The target is uncharacterized protein R325 from Acanthamoeba polyphaga mimivirus.

Target sequence: SYVKSDITNKSYLVQNLPNKEEAAHILGIIDKRISILDDYLRENINKFTEYKPYIEQFNNRIKKLTLYENAPDGKYTSFTVDKGKEIALCLRSRKTGQIHDINLVMYVTLHELAHVACPETDHTELFKKIFIFLIKISIDLNIYKHIDYEADPAEYCGLVIDEDLLK

Starting minibinder sequence: QVVLDNGPWVAMVVRLPDGDGIKTITFDLPLADVDSEVTLADFDLPNLTDEQRAVAVAQGREFFRQVRELRQ

Co-folded model of the target and the binder:
Amino acid sequence: SYVKSDITNKSYLVQNLPNKEEAAHILGIIDKRISILDDYLRENINKFTEYKPYIEQFNNRIKKLTLYENAPDGKYTSFTVDKGKEIALCLRSRKTGQIHDINLVMYVTLHELAHVACPETDHTELFKKIFIFLIKISIDLNIYKHIDYEADPAEYCGLVIDEDLLK
Amino acid sequence: QVVLDNGPWVAMVVRLPDGDGIKTITFDLPLADVDSEVTLADFDLPNLTDEQRAVAVAQGREFFRQVRELRQ
Repeated sequence: SYVKSDITNKSYLVQNLPNKEEAAHILGIIDKRISILDDYLRENINKFTEYKPYIEQFNNRIKKLTLYENAPDGKYTSFTVDKGKEIALCLRSRKTGQIHDINLVMYVTLHELAHVACPETDHTELFKKIFIFLIKISIDLNIYKHIDYEADPAEYCGLVIDEDLLK
Repeated sequence: QVVLDNGPWVAMVVRLPDGDGIKTITFDLPLADVDSEVTLADFDLPNLTDEQRAVAVAQGREFFRQVRELRQ
């Protein structure tokens, strides 16, 4: 179903499950954080010479992004359509059924945004480099808080996130 | 060719006919899930036709097979 977020005044496709207003609210926050990241990278692109082509690709691809909730019981935690036309995120824990912490969802969002920015399709060394870059920028912008998931692993929709890429 | 990294995800890319062009979807899934069976329900996504879902299933089954072989 489509539920409106007061954060962005947009409606988001969410699962027809309990707490769907909270799911839409979380997607609204994520959408706003993506916009903050996009604006910063666009305004500061010349500070990041090594990443310039990836920033340009990211800027171009996310202008018309549609963000929505993925089914919680599927095989996929997240997916990206046409390199940034759509991003679907799982929002609900397989362990508890509750909406995941926003910071954890932001980590997964950054992973999907690395797919948008990266010219390669697999989890390559370049993908990992771009993902780390986006994480660091997001920490500086206060839209992501660093968590050492290697020391304190987190469950995200059945996936165990157990590494700290900043080490 | 599929390359496994050390991260918690594998990326599965499907390329689907879409008029005269190609729709590309990159799925992130846990490595352990490649041991399960791929079905039409796995591609019950918005904006896919039944034909696109059938193509996705075929590509998903081949991807799962390739990943399982690489883990051996």

Every structure and binding outcome here comes from computation rather than experiment.

## Variant 1

Problem: With the starting binder as the template, what does the loop substitution A41Y do?

Solution: Predicted binding is reduced. Unlike alanine, Tyr41 reaches target Lys75 and Tyr76, hydrogen-bonding to the lysine's backbone. However, binder Trp9 loses target Thr77 and Val108, which may outweigh the gain.

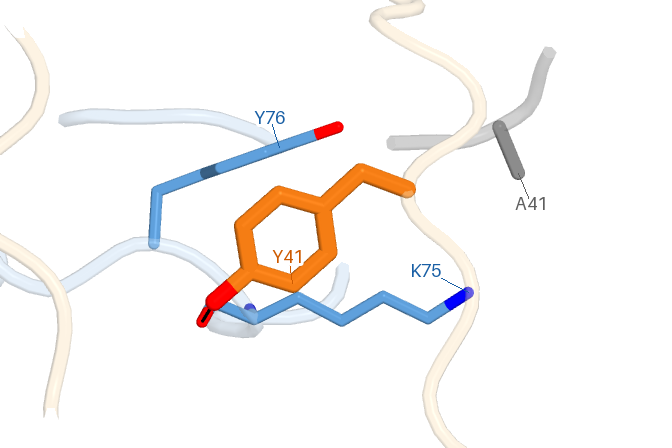
A41Y beside target Lys75 and Tyr76, with the old binder overlaid on the new pose, the old side chain gray, the new orange and target residues blue. Only one of the repeated predictions is pictured each time, with dashes for its possible hydrogen bonds; the discussion ignores those that don't recur across predictions.

## Variant 2

Problem: How does W9Q/R15Y, in a loop and strand 1, fare?

Solution: It underperforms in silico. Gln9 keeps target Thr77 and Leu159 but gives up tryptophan's contacts with Tyr107, Val108, His111, His123 and Ile161. Binder position 15 stays peripheral, so losing the broad ring is the likelier, though unisolated, cause.

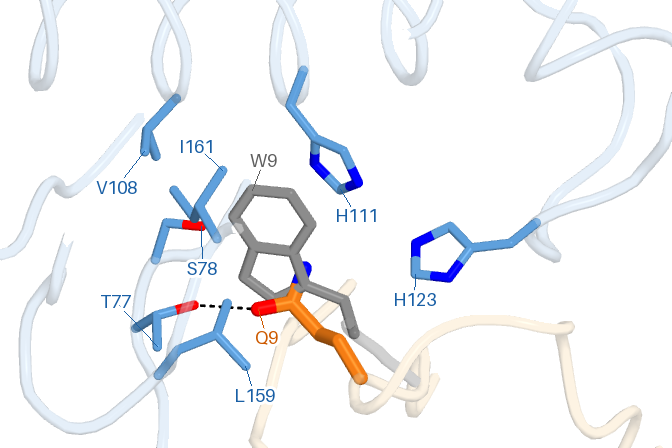
W9Q among target Thr77, Val108, His111, His123, Leu159 and Ile161.

## Variant 3

Problem: What follows from D5S/D33A, which removes negative charges from a loop and helix 1?

Solution: Predicted binding is improved, and this becomes the template. Ser5 loses aspartate's contact with target His123, position 33 still only grazes target Lys75, and binder Pro8 gains target Ile161. These contacts do not clearly explain the improvement.

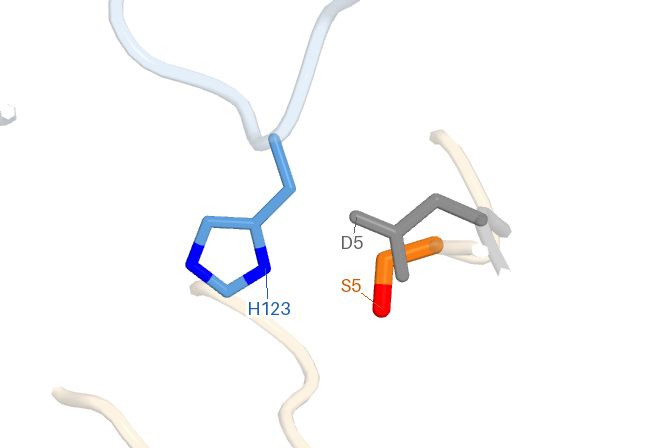
D5S beside target His123.

## Variant 4

Problem: What happens with F27V in strand 2?

Solution: The modelled interaction gets weaker. Both side chains meet target Tyr76 and Phe79, but the smaller valine probably covers these aromatic rings less well.

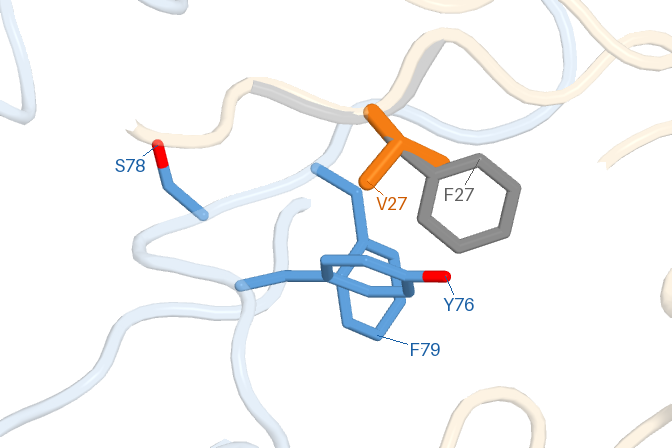
F27V with target Tyr76, Ser78 and Phe79.

## Variant 5

Problem: How does the loop substitution V3T compare?

Solution: Predicted binding is essentially unchanged, and the template stays. Valine rests against target Asp122, which the more polar threonine only brushes. A new hydrogen bond from binder Ser5 to target His123 may compensate.

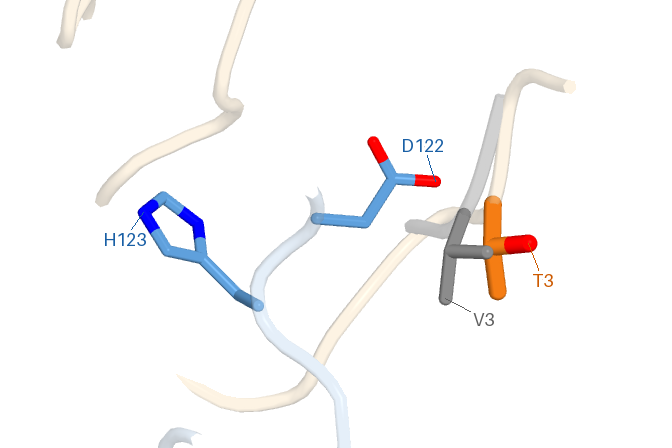
V3T near target Asp122 and His123.

## Variant 6

Problem: What does F27M/N47Y do in strand 2 and a loop?

Solution: The variant is less likely to bind, by the model. Met27 retains target Tyr76 and Phe79, though a flexible chain may fit them less well than a flat ring. Binder position 47 scarcely reaches target Glu86 either way.

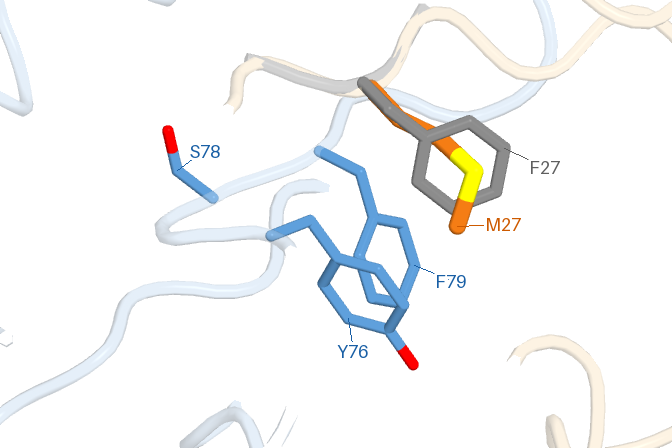
F27M with target Tyr76, Ser78 and Phe79.

## Variant 7

Problem: How does F27Y/P30I, in strand 2 and the following loop, perform?

Solution: Predicted binding is sharply reduced. Tyr27 keeps target Tyr76 and Phe79, and Ile30 adds target Gly158 to Leu159. Yet hydrogen bonds from binder Trp9 to target His123 and binder Asp28 to target His111 vanish. The added hydroxyl or the loss of rigid proline may shift the fit.

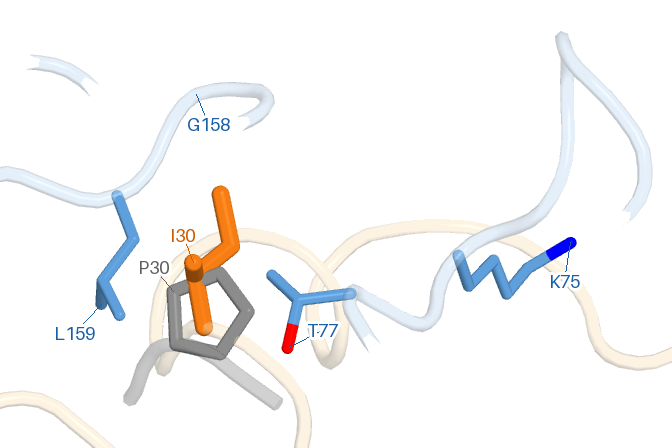
P30I near target Gly158 and Leu159.

## Variant 8

Problem: What comes of the loop substitutions S5D/A41Y?

Solution: The variant outperforms the template in silico and replaces it. The restored Asp5, like serine, has no stable partner. Tyr41 adds packing and a hydrogen bond with target Asp73, and binder Asn6 gains a bond to target Lys128. Tyr41 has different partners in variant 1, suggesting that its effect depends on context.

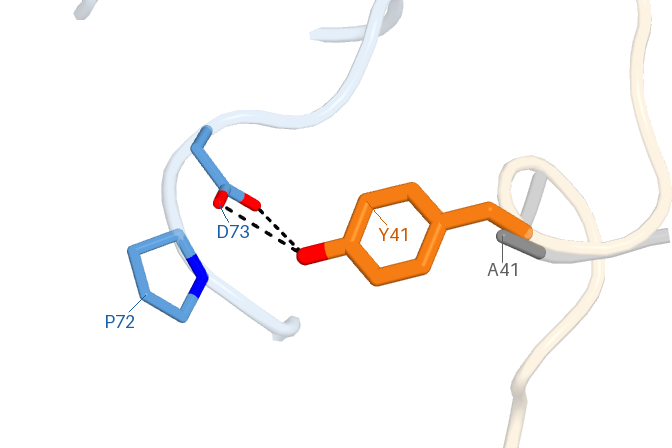
A41Y beside target Pro72 and Asp73.

## Variant 9

Problem: What is the effect of N6D/T26I, in a loop and strand 2?

Solution: The modelled interaction holds about level, so neither substitution is kept. Asp6 trades hydrogen bonds with target His123, Thr124 and Lys128 for a salt bridge to that lysine. Ile26 retains target Thr80 and His115 and adds Lys83 and Thr121. Gains and losses may cancel.

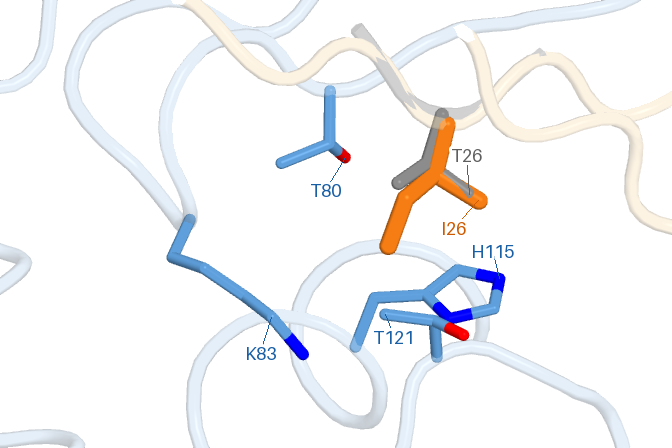
T26I among target Thr80, Lys83, His115 and Thr121.

## Variant 10

Problem: How does strand 2 respond to T26S/F27I?

Solution: The modelled interaction gets much weaker. Ser26 preserves backbone pairing with target Thr80 but, lacking threonine's methyl group, no longer meets His115. Ile27 still contacts target Tyr76 and Phe79, now without a ring. Poorer packing at either position could contribute.

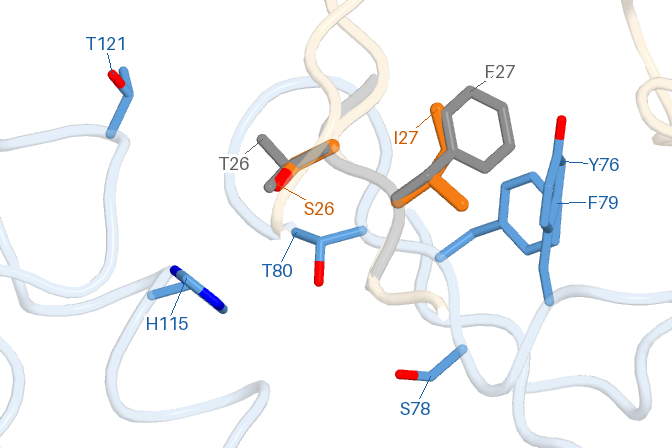
T26S/F27I with target Tyr76, Phe79, Thr80 and His115.

## Variant 11

Problem: What does P8I/K23R do in a loop and strand 2?

Solution: It greatly underperforms in silico. Ile8 adds target Ile161 to Leu159, and Arg23 keeps target Val81, but binder Asn6 loses bonds to target His123 and Lys128. Proline may help hold the loop in shape.

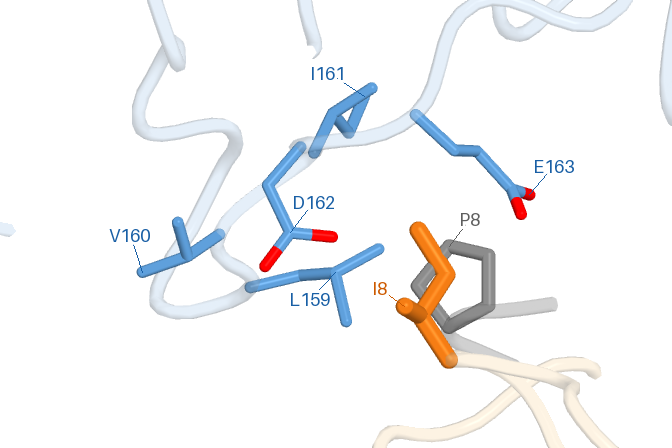
P8I near target Leu159 and Ile161.

## Variant 12

Problem: How does D28S/D42W, in strand 2 and a loop, fare?

Solution: By the model, binding is far less likely. In the template, Asp28 hydrogen-bonds to target His111, His115 and His123, and Asp42 forms a salt bridge with target Lys75. Either carboxylate may matter, but the variant cannot be placed reliably, leaving its contacts unknown.

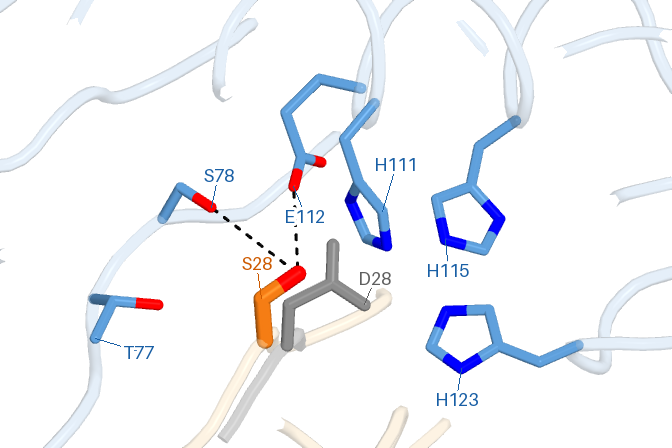
D28S with target His111, Glu112, His115 and His123.

## Variant 13

Problem: What follows from the loop substitutions G7A/P30L?

Solution: Predicted binding is greatly reduced. In the template, Gly7 skims target Glu163 and Pro30 lies against target Leu159. The new arrangement is too uncertain to interpret, although replacing glycine or proline can alter a loop's shape.

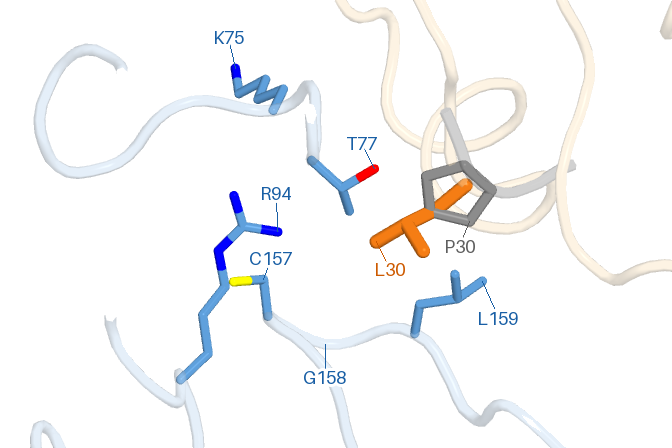
P30L with target Thr77, Gly158 and Leu159.

## Variant 14

Problem: How does N6D/V13K, in a loop and strand 1, compare?

Solution: The modelled interaction gets weaker. Lys13 hydrogen-bonds to target Thr121, which valine hardly reaches. Asp6, however, loses asparagine's bonds to target His123, Thr124 and Lys128, possibly the greater cost.

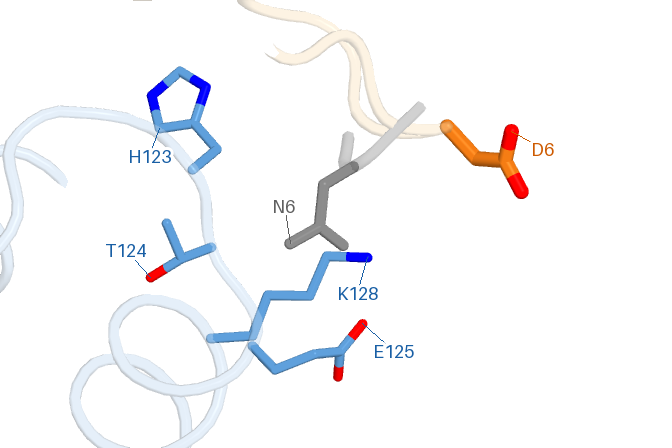
N6D near target His123, Thr124 and Lys128.

## Variant 15

Problem: What happens with the loop substitutions V2W/P46S?

Solution: The variant underperforms by a wide margin in silico. Replacing a peripheral valine, Trp2 engages target His123, Thr124, Glu125 and Lys128, while binder Val3 and Asn6 lose target His123. Ser46 also drops proline's packing against target Tyr68. The bulky ring may displace more useful contacts.

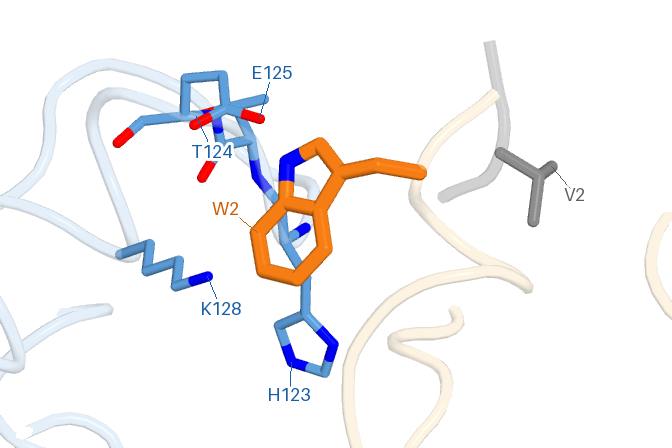
V2W near target His123, Thr124, Glu125 and Lys128, with the old binder overlaid on the new pose.

## Variant 16

Problem: What is the effect of N6D/P30L, both in loops?

Solution: The modelled interaction gets far weaker. Asp6 loses the hydrogen bonds, keeping only a faint contact with target Lys128. Leu30 retains target Leu159 and adds Lys75 and Thr77, but binder Trp9 loses its bond to that threonine, suggesting a disturbed fit.

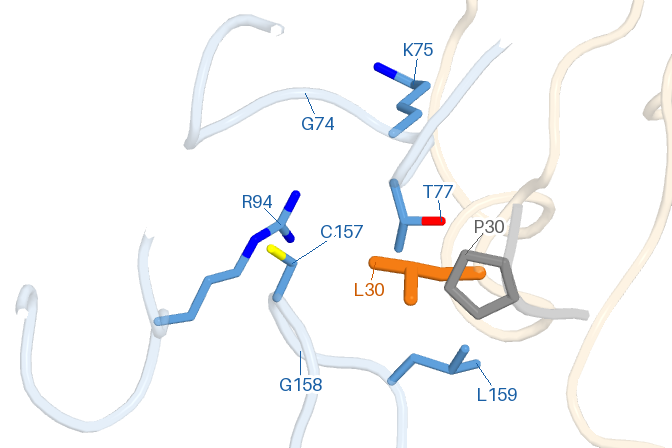
P30L beside target Lys75, Thr77 and Leu159.

## Variant 17

Problem: How does A11G/Y41E, in strand 1 and a loop, perform?

Solution: Predicted binding is reduced. Gly11 lacks the methyl group that rests on target His123. Glu41 loses tyrosine's contact with target Asp73 and might be repelled by it. Either substitution could be responsible.

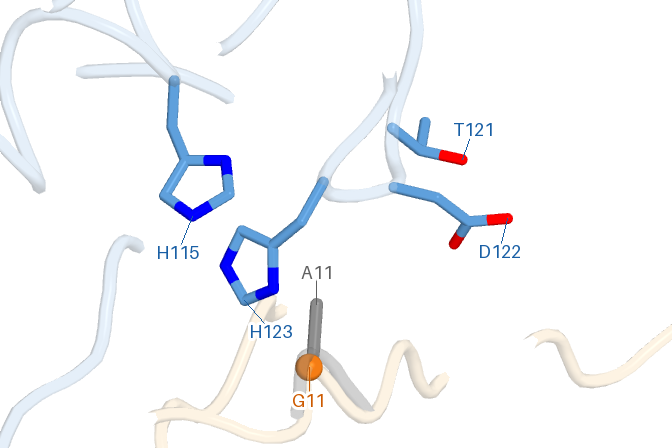
A11G near target His115 and His123.

## Variant 18

Problem: What does the loop substitution Y41R do?

Solution: The modelled interaction gets stronger, making this the template. Arg41 gives up tyrosine's bond and packing with target Asp73 and finds no lasting partner, so contacts do not explain the gain. Longer-range charge attraction is one possibility.

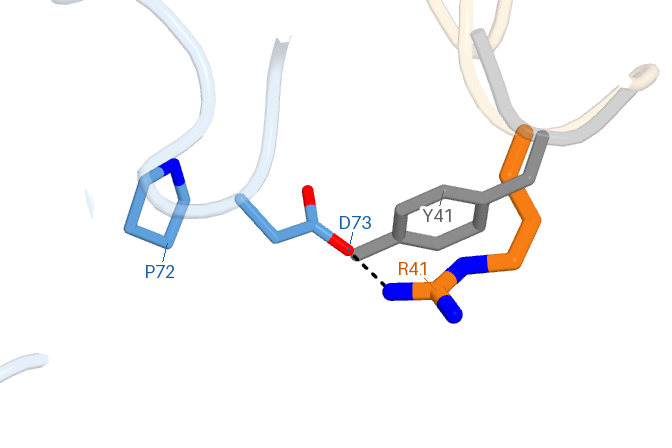
Y41R near target Pro72 and Asp73.

## Variant 19

Problem: What comes of the loop substitutions N6D/R41E?

Solution: The variant is much less likely to bind, by the model. Asp6 loses the bonds to the backbone of target His123 and Thr124, perhaps because it lacks asparagine's side-chain hydrogen-bond donor. Binder position 41 remains without a stable contact, though its charge reversal may contribute.

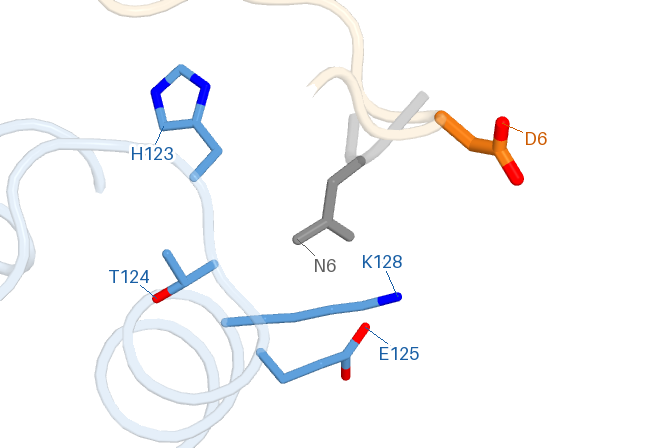
N6D near target His123, Thr124 and Glu125.

## What the target wants

Variant 18 is the best overall, with predicted binding far improved over the start. Its net substitutions are D33A/A41R.

Final sequence: QVVLDNGPWVAMVVRLPDGDGIKTITFDLPLAAVDSEVTLRDFDLPNLTDEQRAVAVAQGREFFRQVRELRQ

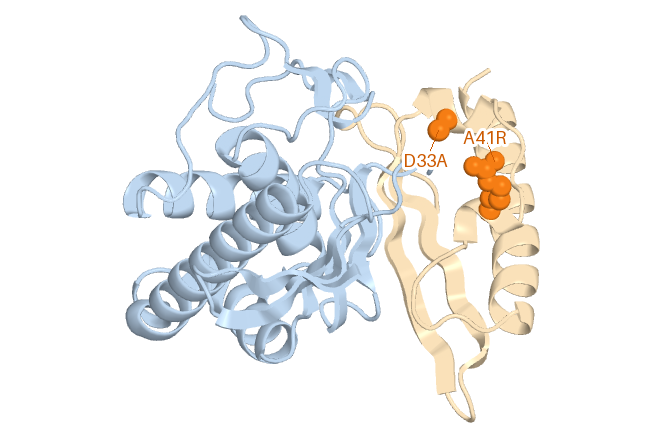
The final complex, with the target pale blue, the binder pale orange and the D33A/A41R side chains as orange spheres.

The predictions favor a binder strand whose Thr24, Thr26 and Asp28 pair with the target backbone between Thr77 and Asp82. Along it, they favor Phe27 against target Tyr76 and Phe79, and the Asp28 carboxylate among target His111, His115 and His123. In the binder's loops, they favor large, aromatic Trp9, neutral, polar Asn6 and acidic Asp42, the last facing target Lys75. At the binder's periphery, they favor small, uncharged Ala33 and positive Arg41, for reasons the contacts leave open.

The predictions disfavor replacing binder Phe27. On the weaker evidence of paired substitutions, they also disfavor shrinking binder Trp9, replacing prolines 8, 30 and 46, removing Asp28 together with Asp42, and placing glutamate at position 41. Extra contacts often fail to improve predicted binding when established ones are lost.